A Cys-Gly-Thr-Cys motif, the active-site signature of the thioredoxin family, gives this site its most distinctive residue: the first cysteine, set in a loop just before a helix. The target is a thioredoxin family protein from Bacillaceae, and the sequence used here may be only one domain of it. The binder is a 70-residue helical miniprotein. Both the structures and the outcomes below were computed, not measured, and no experiment has yet tested them.

Target sequence: MVKEISQTDISKLQTSSKKSVVFFYTPLCGTCKLASQMLKITDEALGAESIELFECNLNLHPEMAVQWEIESVPCLLFISGGKVREKLYSFRSVDYIFEKLQVFFTVK

Starting binder sequence: SEKFIKELANFSREELEELLELIKEYMDTIIDFIDSDDGDDISEEDIEEFEADMAIIALFLLLIQRLLKN

That cysteine is Cys29. Beyond it, the target's first site helix offered Leu34, Gln37, Lys40, Ile41, Glu44 and Ala45, while a second patch held Val94, Asp95, Phe98 and Glu99. In the starting design, the binder's helix 2 lay along the first helix, with Tyr26 reaching five target residues. Phe4 on helix 1 and Asp53 and Ile57 on helix 4 met the second patch. This design was the first reference.

The first variant carried E25Y and T29W, both on the binder's helix 2. Predicted binding was far weaker, and the reference stayed. Glu25 had made a backbone hydrogen bond to the target's Gln37, and Thr29 had touched Lys33, Leu34 and Gln37 while hydrogen bonding to Gln37. The model gave no trustworthy arrangement for the replacements. Tryptophan was probably too bulky for the space threonine had filled, though the two substitutions were not separated.

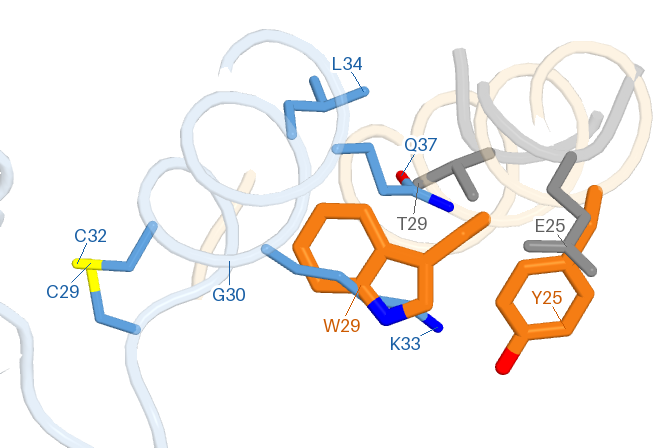
T29W and E25Y on the binder, near Lys33, Leu34 and Gln37 of the target; old side chains are gray, new ones orange and target residues blue. Each close-up shows one of several predicted models, with close polar atoms joined by dashes; the text counts only contacts that most of the models share.

The next variant paired L22Y, in helix 2, with I42R, in a loop. Predicted affinity was about the same, so the reference was kept. Tyr22 still touched the target's Lys40 and Glu44 but lost Ile41, and Arg42 gave up isoleucine's contact with Thr31. Tyrosine's mix of ring and hydroxyl may have suited a spot between greasy and charged neighbors.

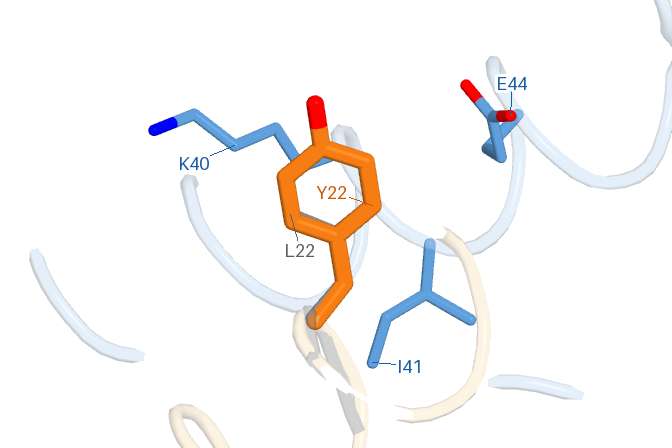
L22Y on the binder, beside Lys40, Ile41 and Glu44 of the target.

Another variant made a single substitution, Y26L, in the middle of helix 2. By the model, it was far less likely to bind, and the reference did not change. Tyr26 had covered the target's Leu34, Gln37, Met38, Ile41 and Val94, whereas Leu26 left no binding arrangement that could be relied on. Leucine is smaller and has no ring, so it probably could not fill the same space. With nothing else altered, the loss belonged to this position.

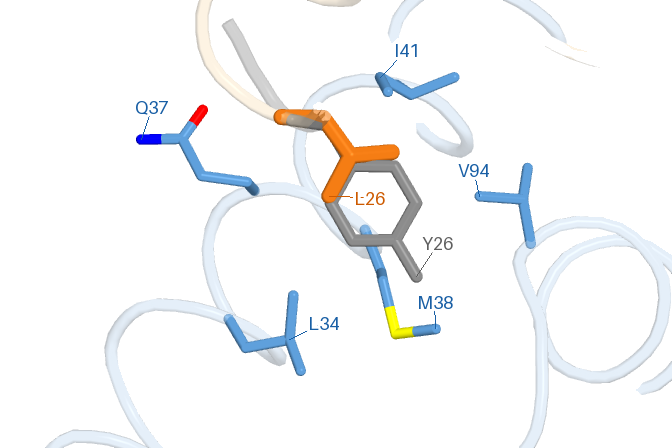
Y26L on the binder, facing Leu34, Gln37, Met38, Ile41 and Val94 of the target.

Four substitutions came together next: F11W in a loop, and E18H, I23Y and F33M in helix 2. The combination was computed to be highly unfavorable, and the reference stood. Phe11 had rested against the target's Glu44 and Ala45, Ile23 against Ile41, and Phe33 against Gly30 and Leu34, while Glu18 sat near the like-charged Glu44. The predicted complex was too uncertain to show what replaced these contacts, or which change did the harm.

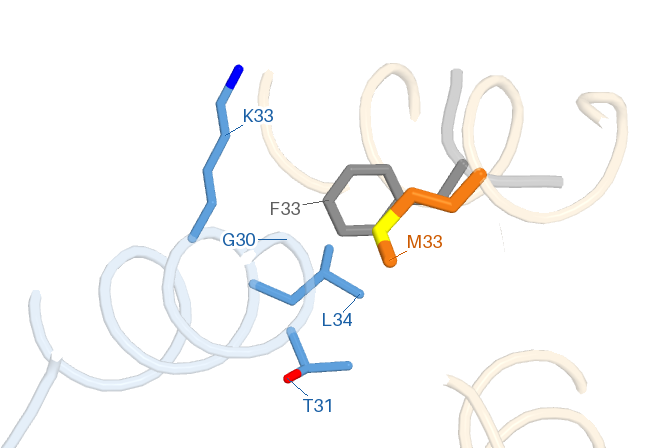
F33M on the binder, near Gly30, Thr31, Lys33 and Leu34 of the target.

The variant after that combined E15Q and T29S, both in helix 2. Predicted binding was stronger, and it became the new reference. Ser29 kept the hydrogen bond to the target's Gln37 while shedding threonine's broader contacts, and Gln15 stayed at the fringe of Glu44, as Glu15 had. Elsewhere, Ser1 hydrogen bonded to Asp95, and Phe33 gained Thr31 as Ile42 lost it. A small side chain at 29 probably fit more easily, but the share owed to E15Q is unknown.

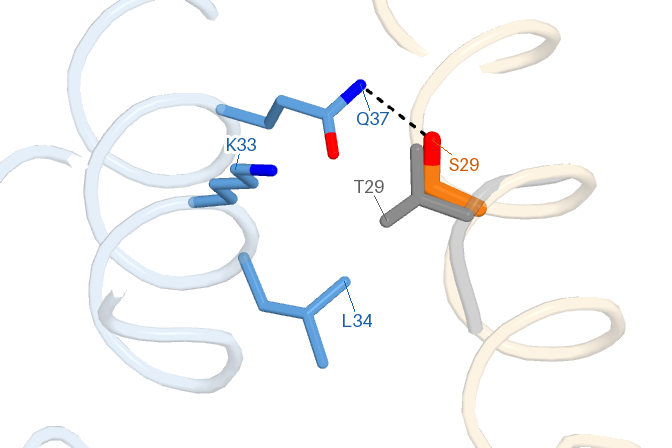
T29S on the binder, beside Lys33, Leu34 and Gln37 of the target.

F4E, in helix 1, was then joined with E18D, in helix 2. Predicted affinity dropped sharply, and the reference was retained. Phe4 had been lodged against the target's Ala45 and Phe98, and Glu18 against Glu44; neither replacement could be placed with confidence. A charged group was probably a poor substitute for an aromatic ring beside alanine and phenylalanine.

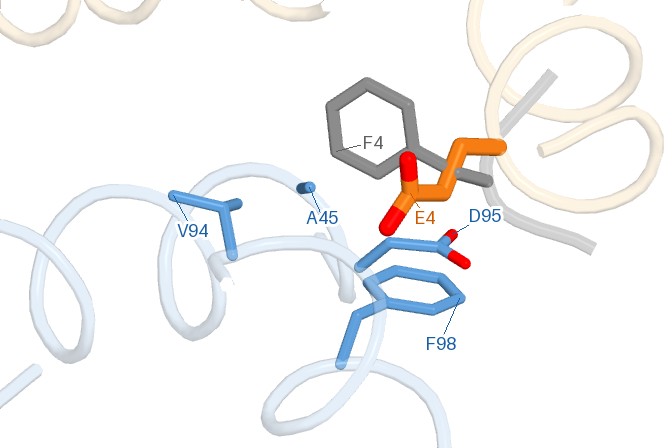
F4E on the binder, near Ala45, Val94, Asp95 and Phe98 of the target.

A further variant brought F4V in helix 1, L19H in helix 2, and D53W and F60K in helix 4. Predicted binding was weaker, and the reference remained. The binder settled in a different pose, where none of the four new side chains held a lasting contact. Lost with the old pose were Phe4's and Leu19's nonpolar contacts and Asp53's side-chain hydrogen bond to the backbone of the target's Val94. The shift hides which substitution mattered most.

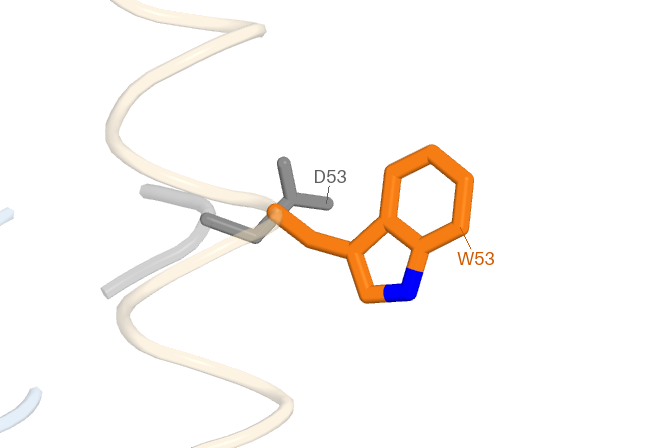
D53W on the binder, with the old binder laid onto the new pose and no target residue close enough to be drawn.

I57M, in helix 4, was tested alone. By the model, the variant was more likely to bind, and it became the reference. Both isoleucine and methionine touched the target's Val94, so the listed contacts do not explain the gain. Methionine's longer, more flexible chain may have settled better there.

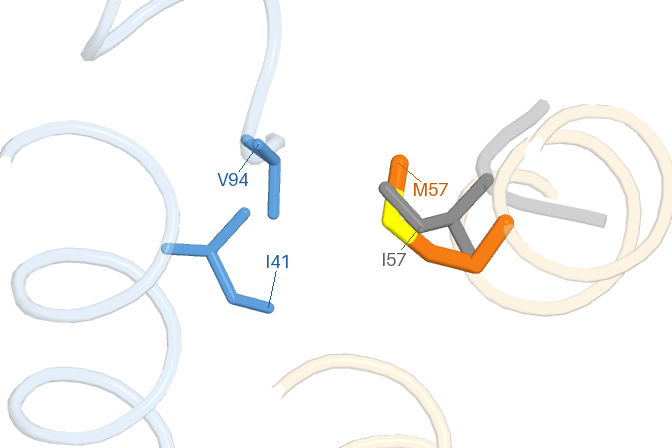
I57M on the binder, near Ile41 and Val94 of the target.

Next came E18R in helix 2 with F50Y in helix 4. The pair was computed to be favorable and was carried forward. Glu18 had sat against the target's Glu44, a clash of like charges; Arg18 kept the contact and formed a salt bridge. Tyr50 held onto Leu34 just as Phe50 had. The charge reversal is the likelier source of the gain, though the two were never tested apart.

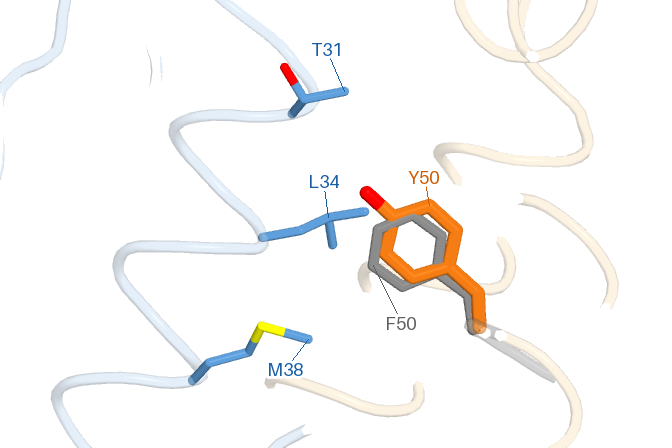
F50Y on the binder, beside Thr31, Leu34 and Met38 of the target.

E25D, in helix 2, was combined with L59H, in helix 4. Predicted affinity was essentially unchanged, and the reference stayed put. Glu25 had only grazed the target's Gln37, while Asp25 made a backbone hydrogen bond to it. Residue 59 had no lasting target contact before or after. The added bond evidently brought no net benefit, for reasons the contacts do not show.

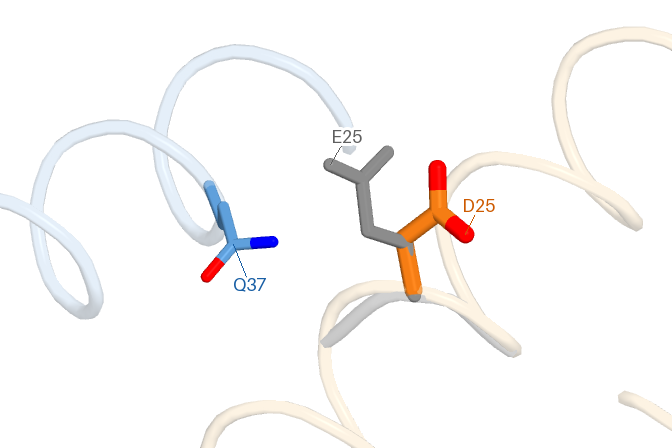
E25D on the binder, facing Gln37 of the target.

Two more helix 2 positions changed together in L22P and Y26V. Predicted binding was far weaker, so the reference held. Leu22 had covered the target's Lys40, Ile41 and Glu44, and Tyr26 its usual five residues, but the new complex could not be modeled reliably. Proline tends to disrupt a helix, and valine is much smaller than tyrosine; either could have contributed.

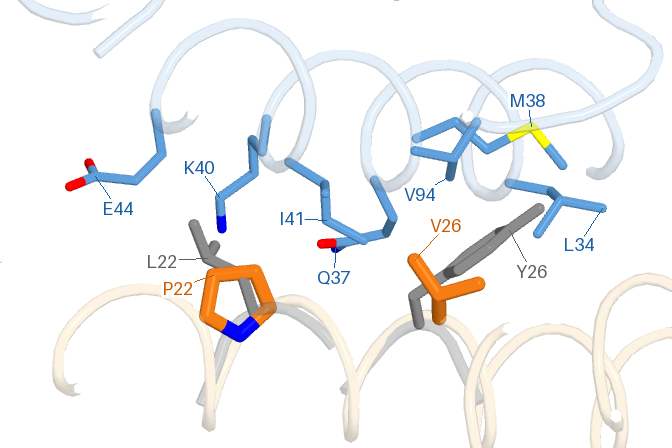
Y26V and L22P on the binder, near Leu34, Met38, Ile41 and Val94 of the target.

The following variant joined D38E, in helix 3, to M54L, I56T and F60Y, in helix 4. It was more likely to bind, by the model, and became the reference. Glu38's side chain hydrogen bonded to the backbone of the target's Gly30, which Asp38 had only skirted. Tyr60 touched Asp95 and hydrogen bonded to it, where Phe60 had made no lasting contact. Thr56 came only marginally near Asp95, and residue 54 stayed clear of the target. The new polar contacts probably helped, but their shares cannot be divided.

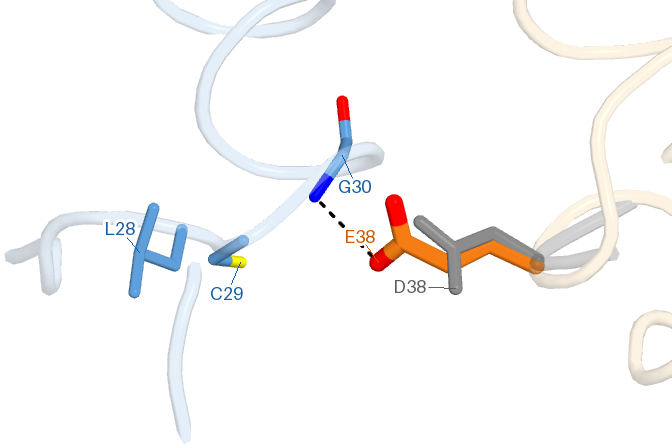
D38E on the binder, near Leu28, Cys29 and Gly30 of the target.

Another variant carried S1T in the leading loop, F4E in helix 1, and L19I and L22D in helix 2. Predicted affinity decreased, and the reference was unchanged. Asp22 gained a salt bridge with the target's Lys40, but it lost Ile41 and Glu44. Thr1 lost the backbone hydrogen bond to Asp95, Ile19 lost Ile41, and Lys3's salt bridge with Glu99 vanished. Glu4 kept Phe98 but sat near Asp95, where like charges probably repelled.

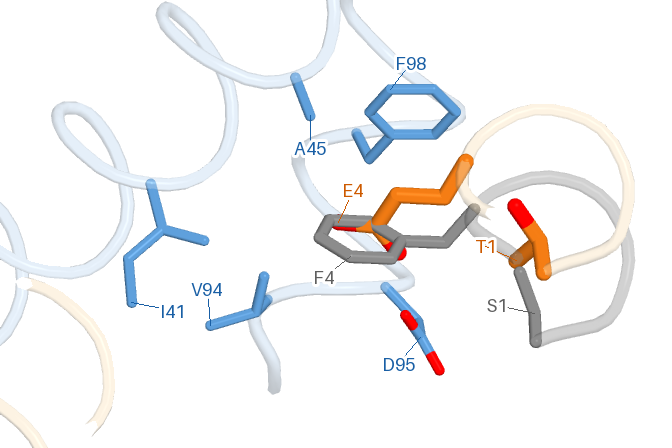
F4E and S1T on the binder, facing Ile41, Ala45, Asp95 and Phe98 of the target.

Q15M and L22R, in helix 2, were then combined with Y50L and Y60F, in helix 4. The set was computed to be unfavorable, leaving the reference in place. Arg22 formed a salt bridge with the target's Glu44 but lost Ile41, while Phe60 lost the hydrogen bond to Asp95. Leu50 still met Leu34, and Met15 remained marginal. The lost polar bond at 60 may have contributed, but the mixture does not isolate it.

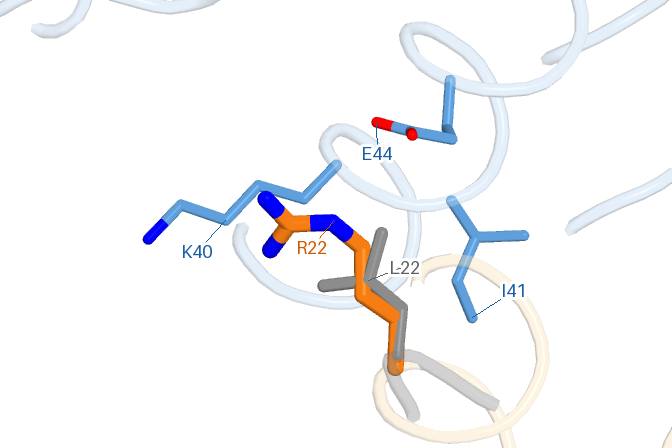
L22R on the binder, beside Lys40, Ile41 and Glu44 of the target.

A different set placed F4H in helix 1, R18H and Y26W in helix 2, and M57P in helix 4. By the model, binding was far less likely, and the reference was kept. At stake were Phe4's nonpolar contacts, Arg18's salt bridge with the target's Glu44, Tyr26's broad coverage and Met57's contact with Val94. No dependable complex emerged. Proline within helix 4 was probably disruptive, but blame cannot be assigned to it alone.

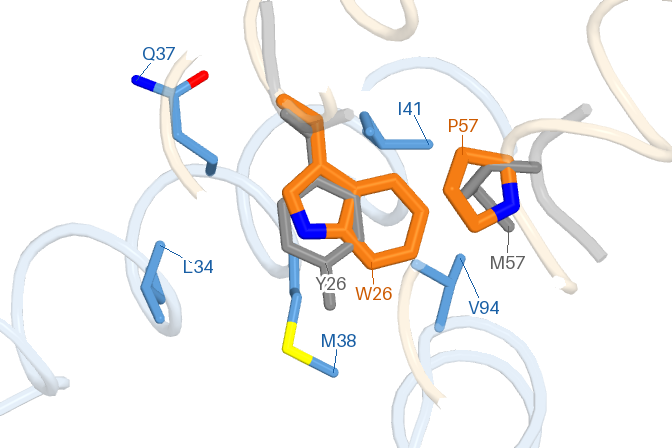
Y26W and M57P on the binder, near Leu34, Met38, Ile41 and Val94 of the target.

F4W, in helix 1, was tried with E38I, in helix 3. Predicted binding was about equal, and the reference was not replaced. Trp4 kept the target's Ile41, Ala45 and Phe98 and added a hydrogen bond to Asp95. Ile38, with no polar group in its side chain, lost the bond to Gly30's backbone, and contacts from Ser1 and Lys3 also disappeared. These gains and losses may have offset each other.

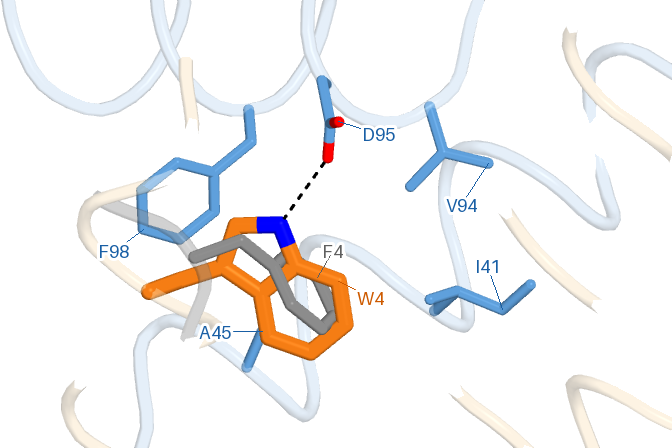
F4W on the binder, facing Ile41, Ala45, Asp95 and Phe98 of the target.

The overall best was therefore the variant that introduced D38E, M54L, I56T and F60Y on top of E15Q, T29S, I57M, E18R and F50Y. Its predicted binding was far stronger than the starting design's, and its interface was modeled with confidence.

Final binder sequence: SEKFIKELANFSREQLERLLELIKEYMDSIIDFIDSDEGDDISEEDIEEYEADLATMALYLLLIQRLLKN

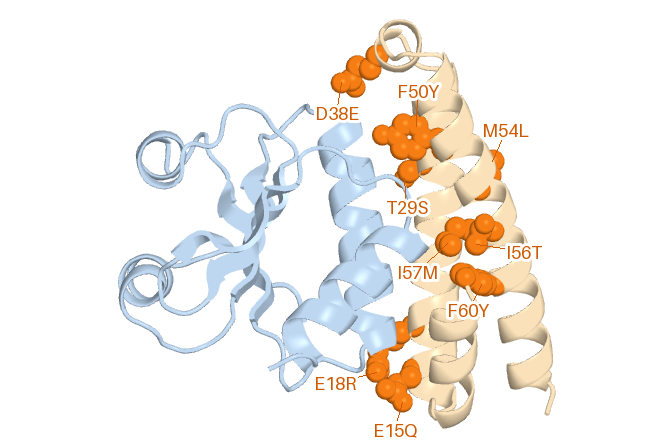
The whole final complex, with the target in pale blue, the binder in pale orange and the side chains that differ from the start as orange spheres.

Taken together, the predictions favored a binder with Tyr26 at its center, covering the target's Leu34, Gln37, Met38, Ile41 and Val94. Leucine failed there on its own, and valine and tryptophan failed in company. Position 4 favored a large, mostly nonpolar aromatic: phenylalanine served well and tryptophan held level, while glutamate, valine and histidine appeared only in weaker combinations. At 22, leucine or tyrosine was tolerated; aspartate and arginine gained salt bridges yet came in losing sets, and proline was best avoided in the helices.

Around that core, the predictions favored polar groups matched to their neighbors: arginine at 18 to face Glu44, a small serine at 29 to reach Gln37, aspartate at 53 for Val94's backbone, and tyrosine at 60 for Asp95. Glutamate at 38 could reach Gly30's backbone, though losing that bond alongside F4W cost nothing overall. Methionine at 57 was the one gain isolated by a single substitution. The patterns to avoid were bulk at 29, negative charge facing Glu44 or Asp95, and a salt bridge bought by giving up contact with Ile41, although most of these lessons rest on substitutions made together.